# Fitting a minibinder to a restriction enzyme domain

A tryptophan on a helix, with acidic and aliphatic neighbours, is the landmark of this site. It belongs to our target, a type I restriction enzyme R protein N-terminal domain-containing protein from Bacillota.

Target sequence: MGKHLPLANNFTVYKDEIELIQAQNRVECDLYSIIANIIRISKQGGNISLRDVSVRRTTDFSRSFKGDVGFPDFVIRTREKSENAAILGAVEIKYIGLNLEDYIEQLNGHIDFYKQVIYTNGIEWRFYHLDQLGNKKLIWEVSLGESNGEAIIWNDEEKWWDLLVKIDNITWAKQK

Starting 76-residue minibinder: SSEREELEERLSTLQQILALRQRYLAQAIEEVAAAERSSSGMSAAERRQYAAFIAEQRQEIPRTKEKIAALRRRLQ

Here is the predicted structure of the unmutated complex.
């Protein structure tokens, strides 16, 4: 296995992988590594622990990742070497072509519990925050293209770089 | 939002993109150098991907600098 950092920051590579998944045997979890890699290369990526919690477990430890509406796909924690390491946010992933508006109840539950939520189907990316008054705020959204379920019409590469900047600017910190 | 506010936001975004391109270019160059030092190396396909990415950033960094300069002139 090579030691090389994958080219997660290359839009051509991202598009090729998304289109390959769409052409083959599409399931939601095929996106996990692609989404995780983009978060891991961000400025804060080395300072967080990005945990795949989509596989349910019966252990007491795994229950600490379960929110009010169930498990998100990833939970973000500090890197403190303690079972009490703070939860900083979550990532909810839908597979390519699903309308993100169709899962708003689940999303709202995750925002209430995790406070900071990345919500994406690989083409549309959104970041939500629960403010100090309990209001759910869409902080930003970036569309990389449009899918008709069979093909993707990608937006200009400038949108890709806009996304990378926005993810880079997320401060993963425990909310007061 | 005013036209000036929109231009200022675009300028800030381009400055952040420039910083990212520069960081990613440096990382890609180091990854290639590290692979050359390692016995595991880098596959031919990976080498082509890194070479293309490095070439792209070397081309795009001056273009991004020009966009920033043009916006600064419009804001003066």
């Amino acid at each position: 296995m090579g030691k090389h950092l994958p080219l997660a920051n290359n839009f051509t590579v991202y598009k090729d992988e998304i289109e390959l998944i769409q052409a083959q045997n599409r399931v939601e979890c095929d996106l996990y590594s692609i989404i995780a890699n983009i978060i891991r290369i961000s400025k804060q990526g080395g300072n967080i622990s990005l945990r795949d919690v989509s596989v349910r477990r019966t252990t007491d430890f795994s229950r600490s990742f379960k929110g009010d509406v169930g498990f998100p796909d990833f939970v973000i924690r500090t890197r403190e070497k303690s079972e009490n390491a703070a939860i900083l946010g979550a990532v909810e992933i839908k597979y390519i072509g699903l309308n993100l508006e169709d899962y708003i109840e689940q999303l709202n539950g995750h925002i209430d519990f995790y406070k900071q939520v990345i919500y994406t189907n690989g083409i549309e990316w959104r970041f939500y925050h629960l403010d100090q008054l309990g209001n759910k705020k869409l902080i930003w959204e970036v569309s990389l293209g449009e899918s008709n379920g069979e093909a993707i019409i990608w937006n200009d590469e400038e949108k890709w770089w806009d996304l990378l900047v926005k993810i880079d600017n997320i401060t993963w910190a425990k909310q007061k | 939002s005013s036209e000036r506010e929109e231009l200022e936001e675009r300028l800030s975004t381009l400055q952040q993109i420039l910083a990212l391109r520069q960081r990613y270019l440096a990382q890609a160059i180091e990854e290639v150098a590290a692979a050359e030092r390692s016995s595991s190396g880098m596959s031919a396909a990976e080498r082509r991907q890194y070479a293309a990415f490095i070439a792209e950033q070397r081309q795009e960094i001056p273009r991004t600098k020009e966009k920033i300069a043009a916006l600064r002139r419009r804001l003066q």

The binder's first helix lays Ile17, Leu20, Arg21 and Tyr24 against that tryptophan, Trp161, while its second also reaches a loop near the target's N-terminus. All structures and binding outcomes here are computed predictions, not measurements.

## Design 1

Q: Hypothetically, would p.Glu56Asp/p.Lys67Asp make binding worse or better?

A: Neither, by prediction, so the start remains the running best. On binder helix 2, the shorter Asp56 still holds a negative charge near target Glu157. Position 67 has no steady partner before or after.

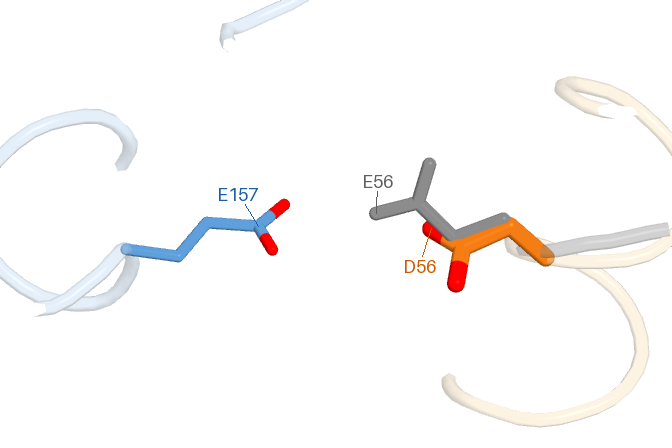
Swap p.Glu56Asp beside target Glu157, with the old side chain gray, the new orange and the target blue. These views use one predicted model apiece and draw its polar contacts as dashes; a bond that most other predictions lack is treated as absent in the text.

## Design 2

Q: Does p.Leu20Arg/p.Ala35Ile/p.Tyr50Trp reduce the predicted hold on the target?

A: Yes, greatly, and the swaps are dropped. Binder Leu20 had nestled against target Trp161, Leu164 and Val165, Tyr50 had met Leu5 and Leu7, and Ala35 had grazed His4. The variant cannot be placed reliably. Putting a charge into a greasy patch is a plausible cause, though the other swaps may contribute.

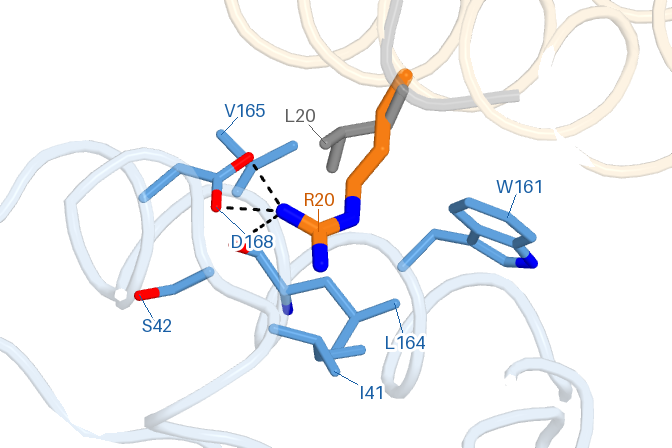
Swap p.Leu20Arg with target Trp161, Leu164, Val165 and Asp168.

## Design 3

Q: Is p.Glu31Asp/p.Gln49Ile tolerated without loss of predicted affinity?

A: Yes, modelled affinity even improves, making this the running best. On binder helix 2, Ile49 rests against target Leu7, which glutamine only brushed. Binder Tyr24 gains target Leu164, while Asp31 loses Leu5 and Phe53 loses Asn9. The added hydrophobic contact may outweigh those losses.

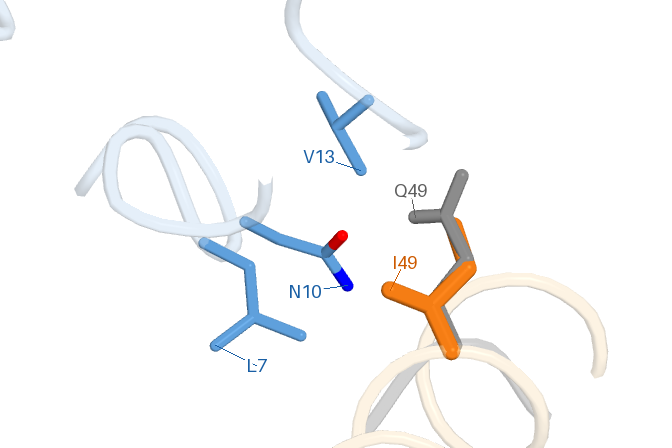
Swap p.Gln49Ile with target Leu7, Asn10 and Val13.

## Design 4

Q: Should we expect p.Gln16Tyr/p.Ile17Leu/p.Phe53Glu to boost binding?

A: No, expect a steep decline; the running best stands. Binder Gln16 had hydrogen-bonded to target Asn169, Ile17 had touched Trp161, and Phe53 had covered Leu7 and Asn10. With both helices altered and no trustworthy pose, we cannot single out a culprit.

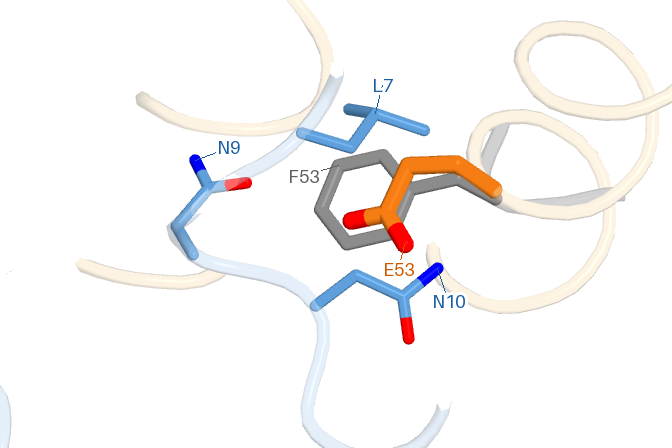
Swap p.Phe53Glu, laid onto the earlier design's pose, with target Leu7, Asn9 and Asn10.

## Design 5

Q: What is the expected binding outcome of p.Glu56His/p.Glu60Gln/p.Leu71Val relative to the running best?

A: Likely improved, and all three swaps carry forward. Binder His56 leans on target Glu157 and hydrogen-bonds to it, replacing an acid that faced an acid. Salt bridges also appear from binder Arg21 to Glu157 and from Lys67 to Glu158. Positions 60 and 71 lack steady target contacts, so relief of repulsion at 56 is the likeliest explanation, though it is not tested alone.

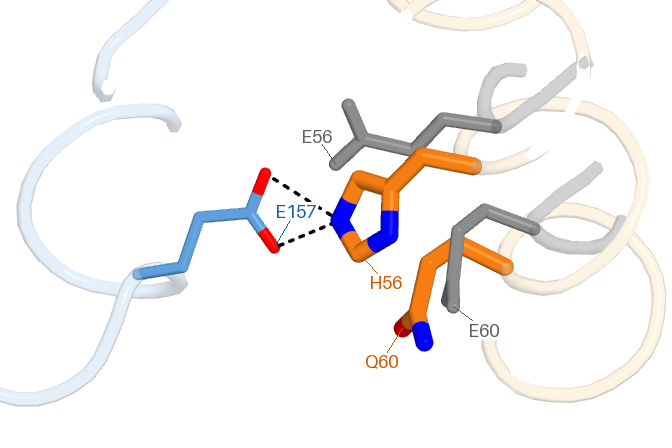
Swaps p.Glu56His/p.Glu60Gln with target Glu157.

## Design 6

Q: With p.Glu46Phe/p.Phe53Tyr/p.Lys67His, is modelled binding tightened or loosened?

A: Loosened, by the look of the prediction, so nothing is kept. On binder helix 2, Tyr53 adds a hydrogen bond to target Asn9 and Phe46 skims His4, but His67 loses the bridge to Glu158. That loss may matter: in design 1, replacing lysine was tolerated before the bridge existed.

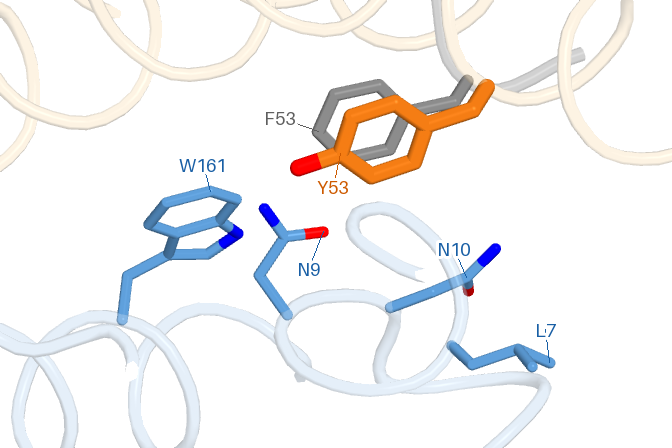
Swap p.Phe53Tyr with target Leu7, Asn9, Asn10 and Trp161.

## Design 7

Q: Would p.Tyr24Lys/p.His56Asn make predicted binding worse or better?

A: Neither, and the running best is unchanged. Binder Lys24 lies against target Asn9 and Trp161 as tyrosine did, presumably using its hydrocarbon stem. Asn56 preserves the hydrogen bond to target Glu157, although binder Leu20 slips off Val165. Neither ring seems essential.

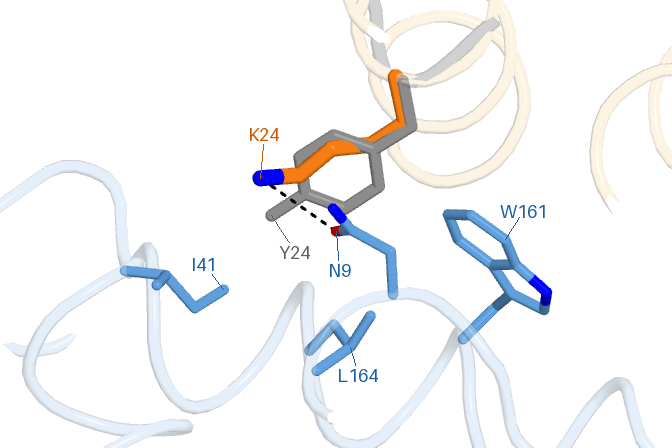
Swap p.Tyr24Lys with target Asn9, Ile41, Trp161 and Leu164.

## Design 8

Q: May I ask whether p.Gln27Glu/p.Gln59Glu/p.Arg72Gln reduces the computed hold?

A: The predicted hold is about the same, and the swaps are left behind. None of these binder positions engages the target steadily, before or after. Binder Arg23 loses its salt bridge to target Asp168, suggesting that this pairing is dispensable.

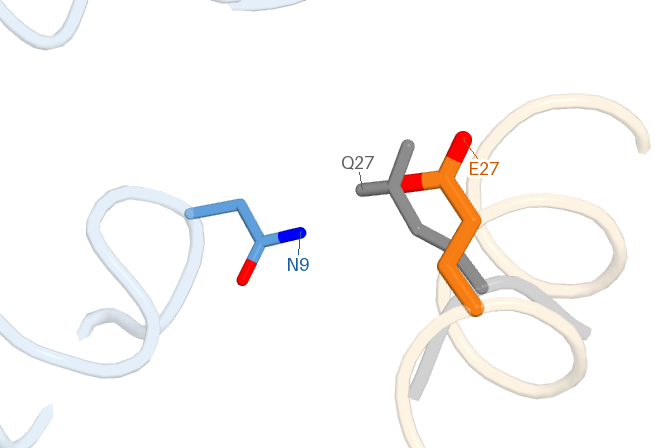
Swap p.Gln27Glu with target Asn9.

## Design 9

Q: Is p.Leu20Val/p.Glu46Arg/p.Tyr50Phe tolerated without loss of modelled affinity?

A: No, predicted affinity falls, and the running best stays. Binder Val20 keeps target Trp161 and Val165 but no longer reaches Leu164. Phe50 retains target Leu7, Arg46 grazes Leu5 and Pro6, and Tyr24 gains a hydrogen bond to the backbone of Ile41. Valine may simply be too short for its patch.

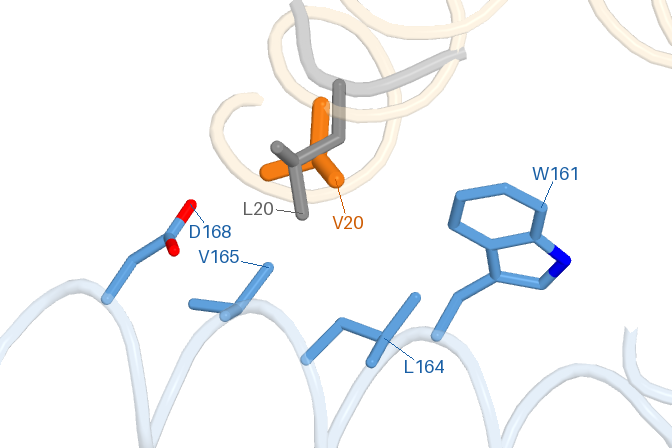
Swap p.Leu20Val with target Trp161, Leu164, Val165 and Asp168.

## Design 10

Q: Should we expect p.Glu36Asp/p.Ser43Thr/p.Gln57Glu to boost binding?

A: Yes, a boost is predicted, and this becomes the running best. Binder Glu57 stays against target Trp161 but brings a like charge near Glu157. Positions 36, in helix 1, and 43, in the connecting loop, still lack steady partners. The contacts do not explain this gain.

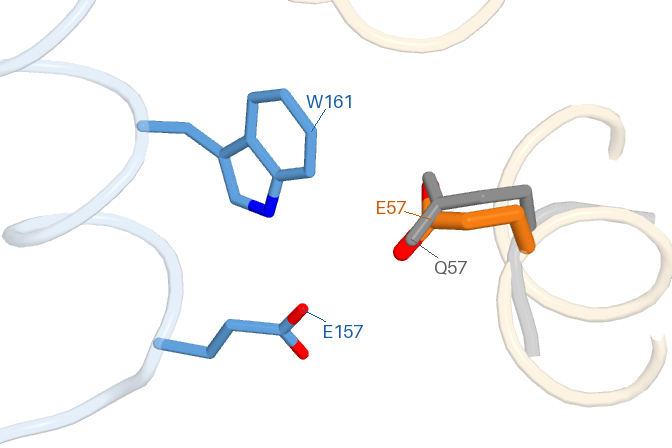
Swap p.Gln57Glu with target Glu157 and Trp161.

## Design 11

Q: How is p.Thr13Phe/p.Tyr50Pro/p.Lys67Arg expected to bind relative to the running best?

A: Likely less well, so it is set aside. Binder Phe13 gains packing against target Glu158 and Asp162, and Arg67 maintains the salt bridge, but Pro50 gives up Leu7. Proline also lacks a backbone amide hydrogen and may unsettle helix 2.

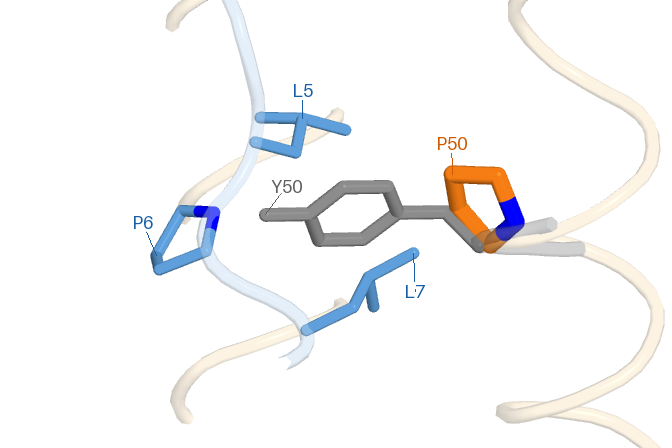
Swap p.Tyr50Pro with target Leu5, Pro6 and Leu7.

## Design 12

Q: With p.Arg21Asn/p.Glu46Gln/p.Ile49Ala, is predicted binding tightened or loosened?

A: Loosened sharply in the model, and the swaps are discarded. Binder Asn21 loses the bridge to target Glu157 and scarcely reaches Trp161. Position 46 shifts from target Pro6 to His4, and Ala49 keeps only a trace of isoleucine's already light contact. Losing arginine's charge and reach together probably matters most.

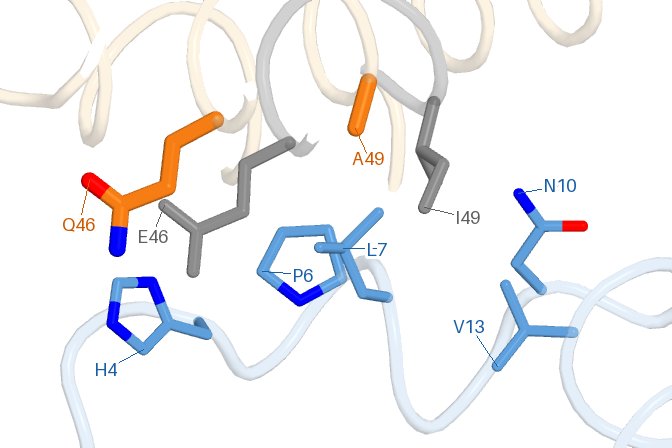
Swaps p.Glu46Gln/p.Ile49Ala with target His4, Pro6 and Leu7.

## Design 13

Q: Hypothetically, would p.Glu46Asp/p.Phe53Val make binding worse or better?

A: Worse, by prediction, so neither swap survives. Binder Asp46 lets go of target Pro6, Val53 keeps Leu7 but loses Asn10, and Glu57 comes off Trp161. Shorter side chains may struggle to span the gap to the target's loop.

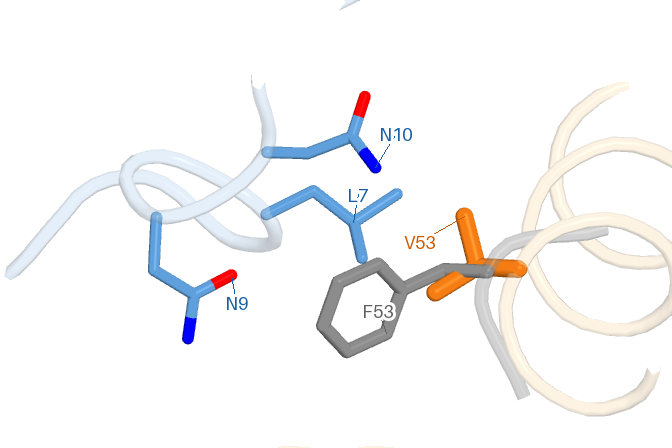
Swap p.Phe53Val with target Leu7, Asn9 and Asn10.

## Design 14

Q: Does p.Gln16Phe/p.Arg21Met/p.Tyr50Val reduce the modelled hold?

A: Yes, the predicted hold is reduced, and the running best remains. Binder Phe16 and Met21 still touch target Val165 and Trp161 respectively, but forfeit the polar links to Asn169 and Glu157. Val50 loses target Leu7. Greasy contact alone may not replace side chains that both pack and pair.

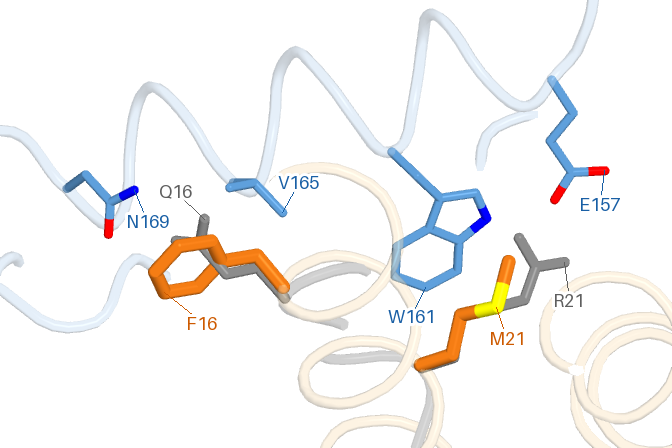
Swaps p.Gln16Phe/p.Arg21Met with target Glu157, Trp161, Val165 and Asn169.

## Design 15

Q: Is p.Leu14Ile/p.Arg21Pro tolerated without loss of computed affinity?

A: No, predicted affinity drops heavily, and neither swap is kept. No dependable bound structure emerges. Binder Leu14 had only brushed target Glu158, whereas Arg21 had engaged Glu157 and Trp161. Proline removes that long, charged side chain and may also kink helix 1.

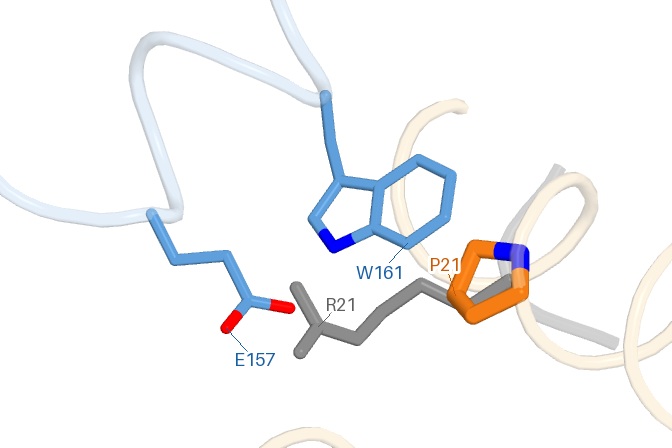
Swap p.Arg21Pro with target Glu157 and Trp161.

## What the target wants

Design 10 is the overall best, combining its swaps with those of designs 3 and 5. It is predicted to bind far better than the start, with a confidently modelled interface.

Final sequence: SSEREELEERLSTLQQILALRQRYLAQAIEDVAAADRSSSGMTAAERRIYAAFIAHERQQIPRTKEKIAAVRRRLQ

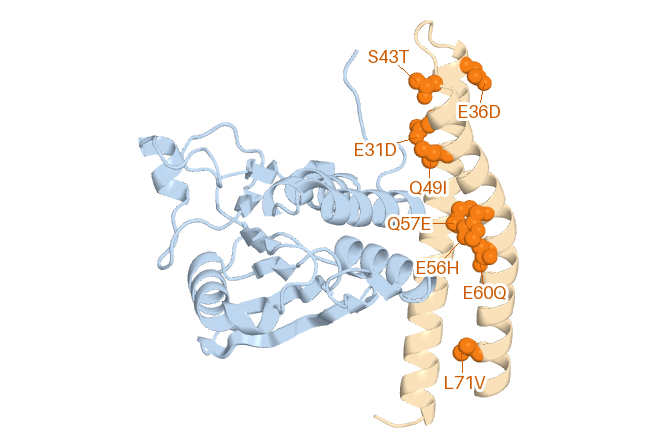
The final complex, with the target pale blue, the binder pale orange and side chains that differ from the start as orange spheres.

The predictions favor hydrophobic cover for target Trp161 from binder Ile17 and Leu20, with leucine long enough to reach Leu164. They favor a long, positive Arg21 that meets both Trp161 and Glu157, and a Gln16 that hydrogen-bonds to target Asn169. Binder position 24 accepts tyrosine or lysine.

On helix 2, they favor a neutral hydrogen-bonding residue at 56 facing target Glu157, a positive one at 67 facing Glu158, and aromatic rings at 50 and 53 against the loop around Leu7. Binder Glu57 shows that an acid near Glu157 is not always penalized.

They disfavor helical prolines, a charged or shortened residue at 20, loss of arginine at 21, and small side chains facing the target's loop. Since every design changes several residues, each of these preferences remains an inference.